Target, endoribonuclease YbeY from a Rhodospirillaceae bacterium: MADSIIIDISVDETLAEDVPDELLESVASLARCAWSWINKSEETAEISLLLTGDAHMRELNKIYRDQDRPTNVLSFVSEEVEAPKADNAPILLGDIVLAYGIIGEEAKRHGKTFADHICHMAVHGVLHLAGYDHETGAEAEKMRVLETEILAAAGIGDPYQNWIDGAA

Starting nanobody: EVQLVESGGGVVQPGGSLRLSCVASRIDLSLYRIAWYRQTPGNQRDWLATIFPNGITRYADSVKGRFTVSRDNAKNTVYLQMNSLRPEDTALYYCRDGFDKYWGQGTLVTVSS

The predicted pose of the binder on its target:
Amino acid sequence: MADSIIIDISVDETLAEDVPDELLESVASLARCAWSWINKSEETAEISLLLTGDAHMRELNKIYRDQDRPTNVLSFVSEEVEAPKADNAPILLGDIVLAYGIIGEEAKRHGKTFADHICHMAVHGVLHLAGYDHETGAEAEKMRVLETEILAAAGIGDPYQNWIDGAA
Amino acid sequence: EVQLVESGGGVVQPGGSLRLSCVASRIDLSLYRIAWYRQTPGNQRDWLATIFPNGITRYADSVKGRFTVSRDNAKNTVYLQMNSLRPEDTALYYCRDGFDKYWGQGTLVTVSS
């Protein structure tokens, strides 16, 4: 198989009728592309990806990050990556959670299609599971460059072209 | 606060069966990746099985074919059905969600003649 990663996509029941299958396929494809771009291991990996509502995202952010506010994407690194391997199951990297409503509003505000923006958020989440961060200016720039390269490889335009570089 | 509580452990003879339950307070388990682990004294916790929100399941080779993880959304409960139990299955069994590193007290399974 060309890719050595499994993307398990789940959709919150409250959203299921609003989310077309083509969108889910694009999200999975971009997550696989992101992993392929950065991965140097031959081991099969697995990611759980949940598309959910803003209220549930706010609850997760409060419970697990101690921040009582919604956010567009959260990534949770799995402890299975750190545990001794006991068999041949795929290595679970962790979970990505995407907030459907917030991502939609962001797409409108920035003049992006919903599909392009949610795929960008999926790529962002994969990079976080892989250990990339944006706590410093240098880390943020490296992460933005990777995101832009990965999205471009999939035919998605530069998500940062409408932003002023060098903002603090 | 979120708490995961395991139950259903006990003493059983080799070849027997048990069903463990994992119940959560204040969260909808259907939206969470849930995994079962077990631990013997002095050893690290061993992963056994995972159920994903989309219903996909994964099993460790040591339990594949004998253990089945499932979910009952109406009862907000995840189960581990354990069949053909062996003395080496004796352990403290834990469930865990994929977002929190919290471990409960677990439920003890003893398989002995």

The site on YbeY combined a helical stretch carrying H56, E59, L60, I63 and Y64 with strands bearing D8, S10, E46, S48, L50, F76, D95 and V97. Neighbouring loops added L92 and acidic residues such as D12, E80 and E82. Residues are numbered sequentially along each chain, not by an antibody scheme.

All structures and binding changes here were computed, and none was measured in the lab. Each step altered the nanobody and was compared with the template, meaning the best design up to that point.

Step 1 introduced L31H in CDR1, where the leucine lay against the target's D12 and H56. The substitution was predicted to make binding much weaker. The histidine variant could not be placed reliably on YbeY, so there were no new contacts to read. A flat, polar ring may have been a poor substitute for a flexible, nonpolar side chain.

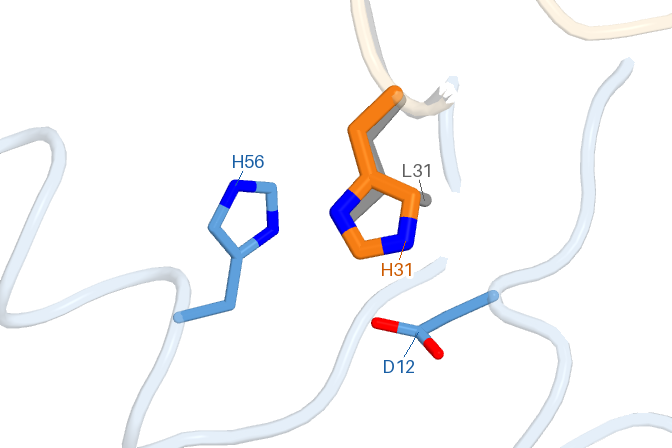
L31H near the target's D12 and H56, with the old side chain in gray, the new one in orange and target residues in blue. Throughout, dashed lines are the polar contacts of just the one model drawn; the discussion ignores those that don't recur across predictions.

Step 2 tried N54Y in CDR2. The asparagine hydrogen-bonded to the backbone of the target's I9, while its own backbone bonded to the target's S10. The predicted verdict was severe impairment, and again no dependable binding mode emerged. A short amide is well suited to pairing with a strand's backbone, and the much longer tyrosine probably could not reproduce that geometry.

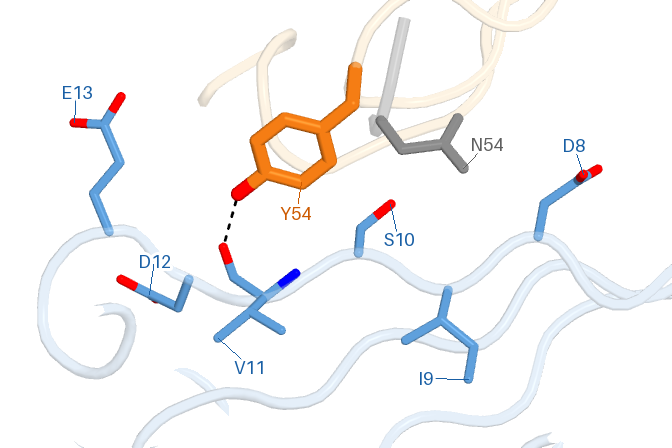
N54Y beside the target's D8, I9 and S10.

Step 3 made R96L in CDR3, replacing an arginine that formed a salt bridge with the target's E79. The modelled nanobody was neither a tighter nor a looser binder, and the template was kept. The leucine found no consistent partner, and the framework's Y37 and W47 lost contacts with the target's E80. These interactions with a loop apparently contributed little.

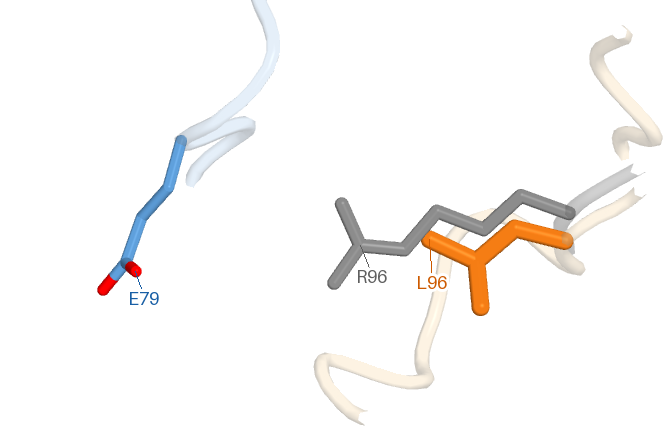
R96L with the target's E79.

Step 4 replaced the leucine next to the target's D12 and H56 through L31R. Against the template, the computed outcome was strongly negative for binding. The arginine did form a salt bridge with D12 and stayed against H56, although the nanobody's F52 lost touch with the target's L92. Together with the histidine result, this suggested that nonpolar fit mattered more here than pairing with a nearby charge.

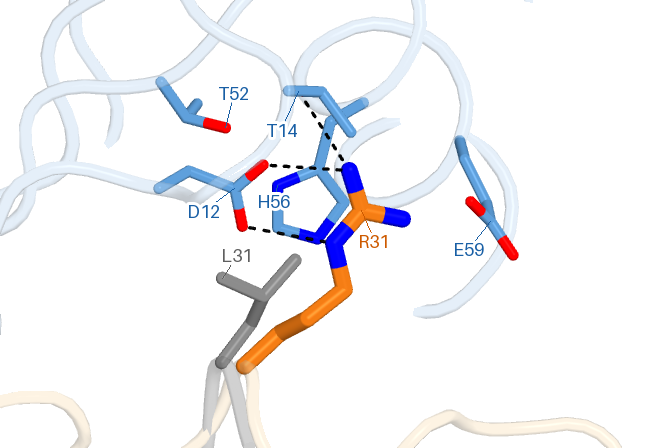
L31R among the target's D12, H56 and E59.

Step 5 combined I56K in CDR2 with D100G in CDR3. The isoleucine only grazed the target's D8, and the aspartate only grazed its Y64. The pair was predicted to make binding stronger, and this design became the template. The lysine lay along D8 and formed a salt bridge with it, while the glycine remained marginal to Y64, and some contacts with the target's E80 and L92 disappeared. Adding a positive charge and removing a negative one could both suit this acidic surface, so neither substitution could take the credit alone.

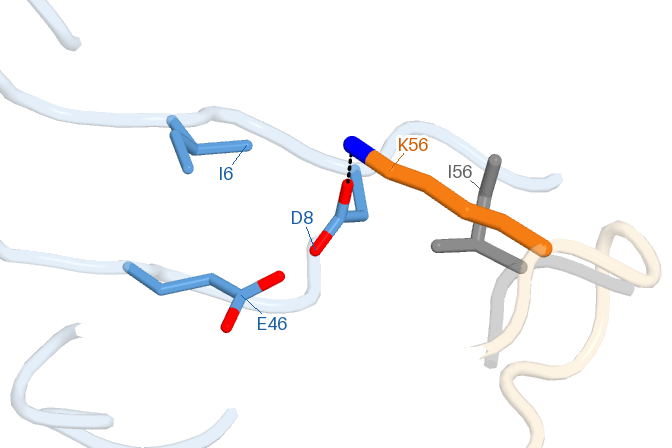
I56K with the target's I6, D8 and E46.

Step 6 paired G100I with K101P in CDR3, where the glycine and lysine made only glancing contact with the target's Y64 and E79, respectively. The verdict from the prediction was impairment. The isoleucine now rested on Y64, and the proline remained at the fringe of E79. Both substitutions restrict the backbone, and one removes a positive charge, so either might have outweighed the added contact.

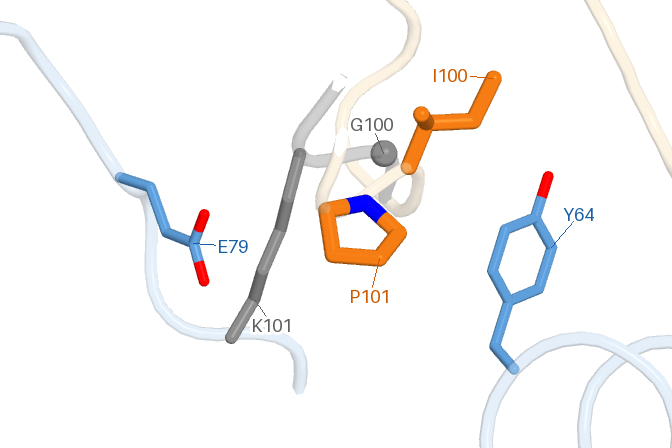
G100I and K101P near the target's Y64 and E79.

Step 7 brought together N54M and G100L. The asparagine held the hydrogen bonds to the target's I9 and S10, whereas the glycine hardly reached its Y64. The result was expected to be a far looser binder than the template, and the model gave no trustworthy complex. Methionine lacks the asparagine's amide, which echoed the tyrosine result, but the leucine may have contributed too.

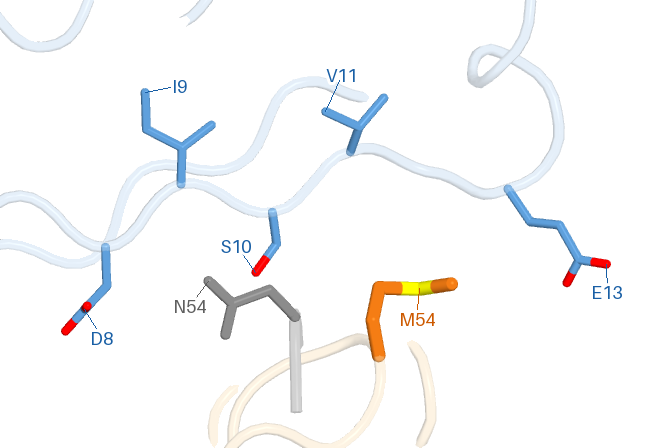
N54M beside the target's D8, I9 and S10.

Step 8 changed Y32N in CDR1 and F99S in CDR3. The tyrosine leaned on the target's L60, and the phenylalanine sat among its L60, Y64, F76, D95 and V97. The computed outcome was heavily negative for binding. The asparagine had no stable contact and the serine kept only Y64 and F76, although the nanobody's L31, R58 and Y102 gained contacts. Two small polar residues probably left a largely hydrophobic patch poorly covered.

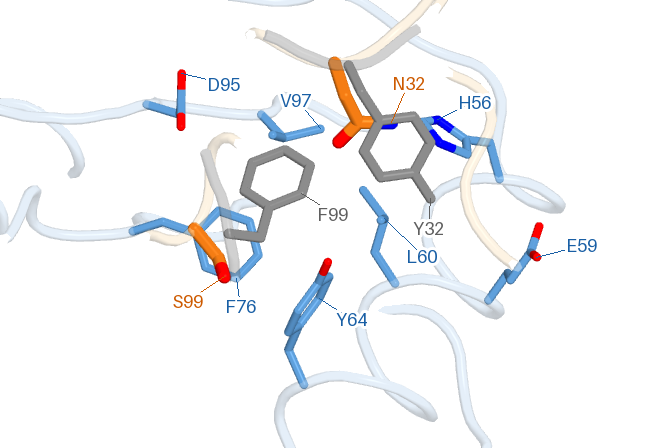
F99S and Y32N with the target's L60, Y64, F76, D95 and V97.

Step 9 tested Y32I alone, again replacing the ring that leaned on the target's L60. It was predicted to strengthen binding and was carried into the template. The isoleucine itself only skimmed L60 and Y64, but the nanobody's I27 now met the target's I63 and Y64, and its L31 reached L50. Meanwhile L31 left the target's D12, and F99 left its V97. The benefit seemed indirect, with a smaller nonpolar residue perhaps letting CDR1 settle differently against the helix.

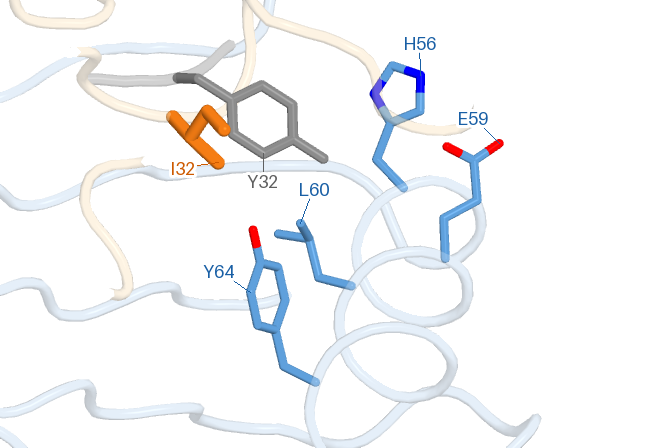
Y32I facing the target's H56, E59, L60 and Y64.

Step 10 introduced G98N in CDR3, at a glycine just within reach of the target's D95. The modelled verdict was impairment. The asparagine hydrogen-bonded to the target's E82, but the nanobody's V2 and K101 lost their contacts with the target's I63, and L31 lost its contact with L50. Accommodating a side chain may have shifted the loop, at a cost greater than the new bond returned.

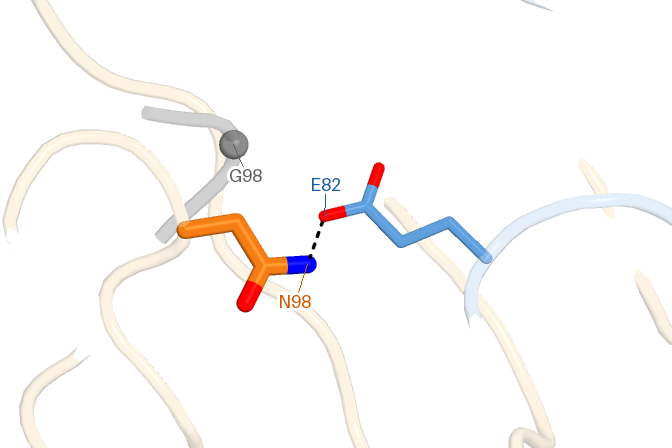
G98N with the target's E82.

Step 11 made P53Y in CDR2, where the proline lightly brushed the target's S10 and S48. The prediction was for a much looser binder. Yet the tyrosine lay against the target's S10 and L50 and hydrogen-bonded to its D95, so the contacts did not explain the result. The proline may have been holding the shape of the loop between F52 and N54.

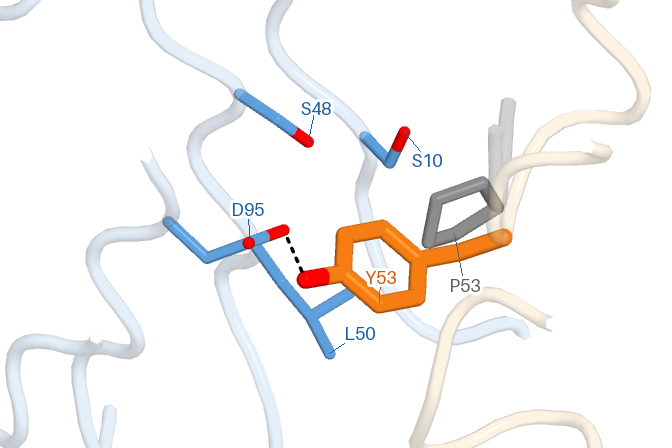
P53Y among the target's S10, S48, L50 and D95.

Step 12 tried D28T in CDR1, whose aspartate sat at the edge of the target's H56. The computed outcome was positive for binding, and the threonine joined the template. It hydrogen-bonded to the target's E59 through both side chain and backbone. Elsewhere, the nanobody's N73 gained a hydrogen bond to the target's E13, and R96 a salt bridge with its E80. A neutral hydroxyl probably suited a position where an aspartate would be repelled by E59.

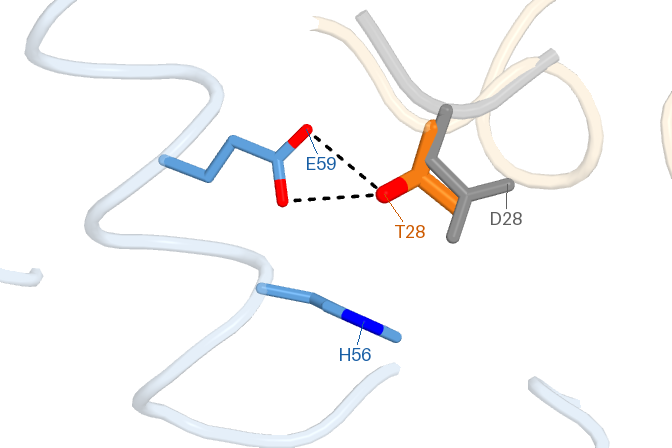
D28T with the target's H56 and E59.

Step 13 combined L31P and R33Q in CDR1. By now the leucine nestled against the target's L50, H56 and L60, while the arginine lay on its L92 and formed salt bridges with its E82 and D95. These substitutions were predicted to weaken binding greatly, and no reliable pose was found. Proline shortens the nonpolar contact and constrains the loop, and glutamine removes the charge, so either could have been responsible.

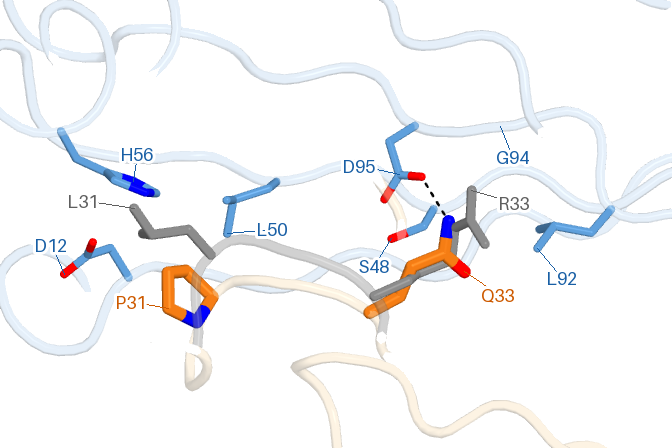
R33Q and L31P near the target's L50, H56, L92 and D95.

Step 14 paired R33S with F99Y. The arginine bridged the target's E82 and D95, and the phenylalanine touched its Y64, F76 and D95. The predicted verdict was a large impairment. The tyrosine kept the same neighbours, but the serine offered only a hydrogen bond to D95, and the nanobody's W47, T50 and R96 lost contacts with the target's E82 or E80. Loss of the arginine's reach and charge was a plausible cause, though an ill-placed tyrosine hydroxyl could not be excluded.

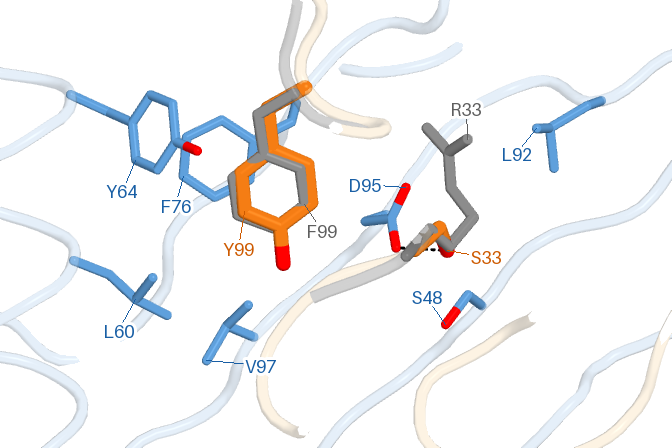
F99Y and R33S with the target's Y64, F76, L92 and D95.

Step 15 introduced I32M and N54I. The isoleucine lay at the margin of the target's L60 and Y64, and the asparagine was bonded to its I9 and S10. The variant was expected to bind more loosely than the template. The methionine hardly met Y64, and the new isoleucine made no hydrogen bonds. The nanobody's I27 and T28 also lost contacts with the helix, while L31 and F99 regained earlier ones. Disturbance of either CDR could have accounted for the decline.

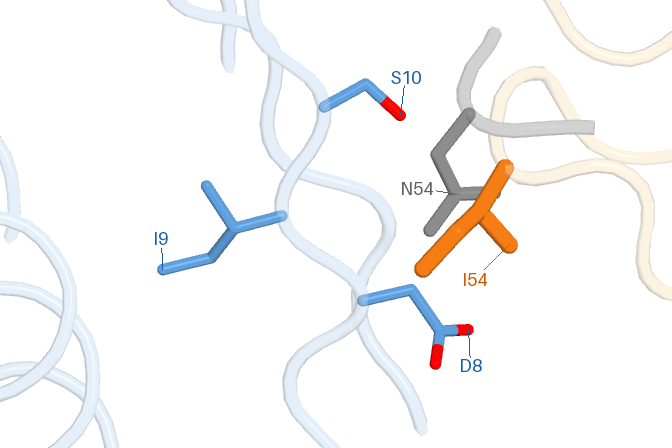
N54I beside the target's D8, I9 and S10.

Step 16 made G98A, adding a methyl group to the glycine near the target's D95. The computed outcome was negative for binding. The alanine scarcely reached the target's E82. Despite some gains elsewhere, the nanobody's K101 lost its hold on the target's I63 and Y64, and N54 lost its backbone bond to S10. Since asparagine had also disrupted K101's bond to I63, the loop probably needed glycine's small size or backbone freedom.

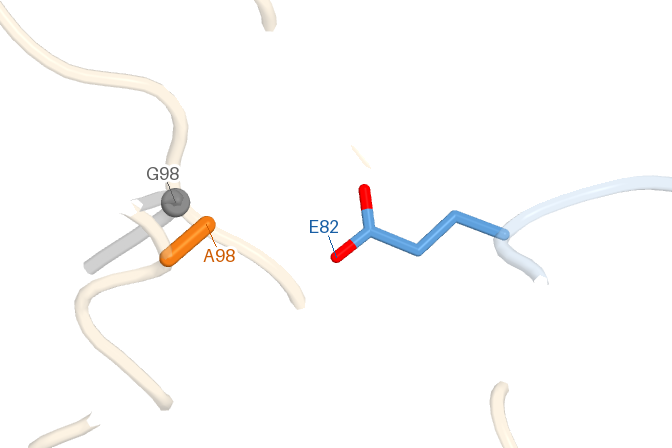
G98A with the target's E82.

Step 17 tested K56R in CDR2, where the lysine now formed salt bridges with the target's D8 and E46. It made no real difference to predicted binding, so the lysine stayed. The arginine preserved both bridges, and the nanobody's N54 gained a hydrogen bond to D8. Positive charge apparently mattered more than which side chain supplied it.

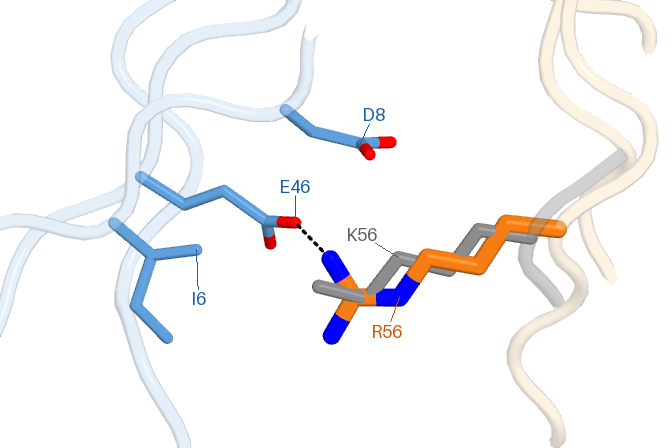
K56R with the target's I6, D8 and E46.

Step 18 combined F52P in CDR2 with F99W in CDR3. F52 spread over the target's D8, E46, S48 and L92, and F99 touched its Y64, F76 and D95. The modelled verdict was impairment. The tryptophan additionally reached the target's L60 and V97 and hydrogen-bonded to D95, but the proline made no lasting contact, and the nanobody's L31, R33 and N54 each lost some contact. Losing the ring over the strands may have outweighed any gain, although the tryptophan was never tested alone.

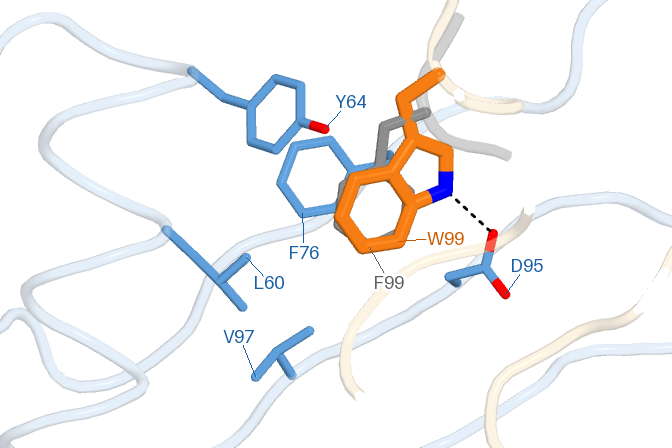
F99W among the target's L60, Y64, F76, D95 and V97.

The best design overall was the template from step 12, carrying D28T, Y32I, I56K and D100G. It had a confidently modelled interface and was predicted to bind far better than the starting nanobody.

Final nanobody: EVQLVESGGGVVQPGGSLRLSCVASRITLSLIRIAWYRQTPGNQRDWLATIFPNGKTRYADSVKGRFTVSRDNAKNTVYLQMNSLRPEDTALYYCRDGFGKYWGQGTLVTVSS

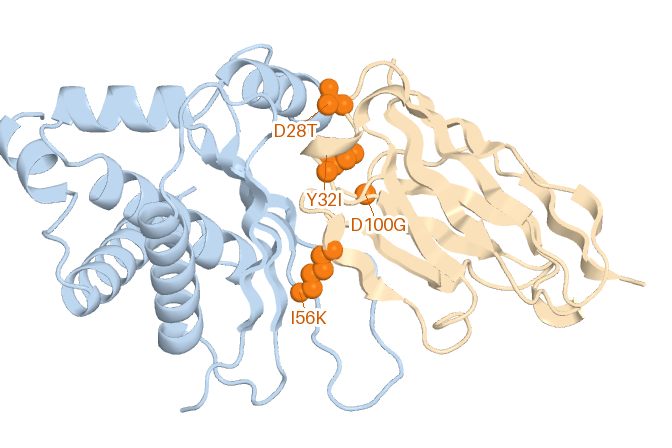
The final complex, with YbeY in pale blue, the nanobody in pale orange and the side chains that differ from the start as orange spheres.

For this target, the predictions favored a binder with a nonpolar centre and positive charges facing the surrounding acids. On the nanobody, L31 covered the target's L50, H56 and L60, F99 met its Y64 and F76, and F52 lay over its strands. Isoleucine was preferred to tyrosine at position 32, apparently helping I27 reach the target's I63 and Y64. The favored designs kept R33 facing the target's E82 and D95, and either lysine or arginine at position 56 facing its D8 and E46, although the evidence for R33, F52 and F99 came only from paired substitutions.

The predictions also favored short hydrogen-bonding side chains, with T28 at the target's E59 and N54 at its I9 and S10, and they favored keeping P53 and G98, probably for loop shape. They argued against polar or charged residues at nanobody position 31, aspartate at 28, bulky or hydrophobic replacements at 54, and gaining a local contact at the expense of the way a whole loop sits on the target.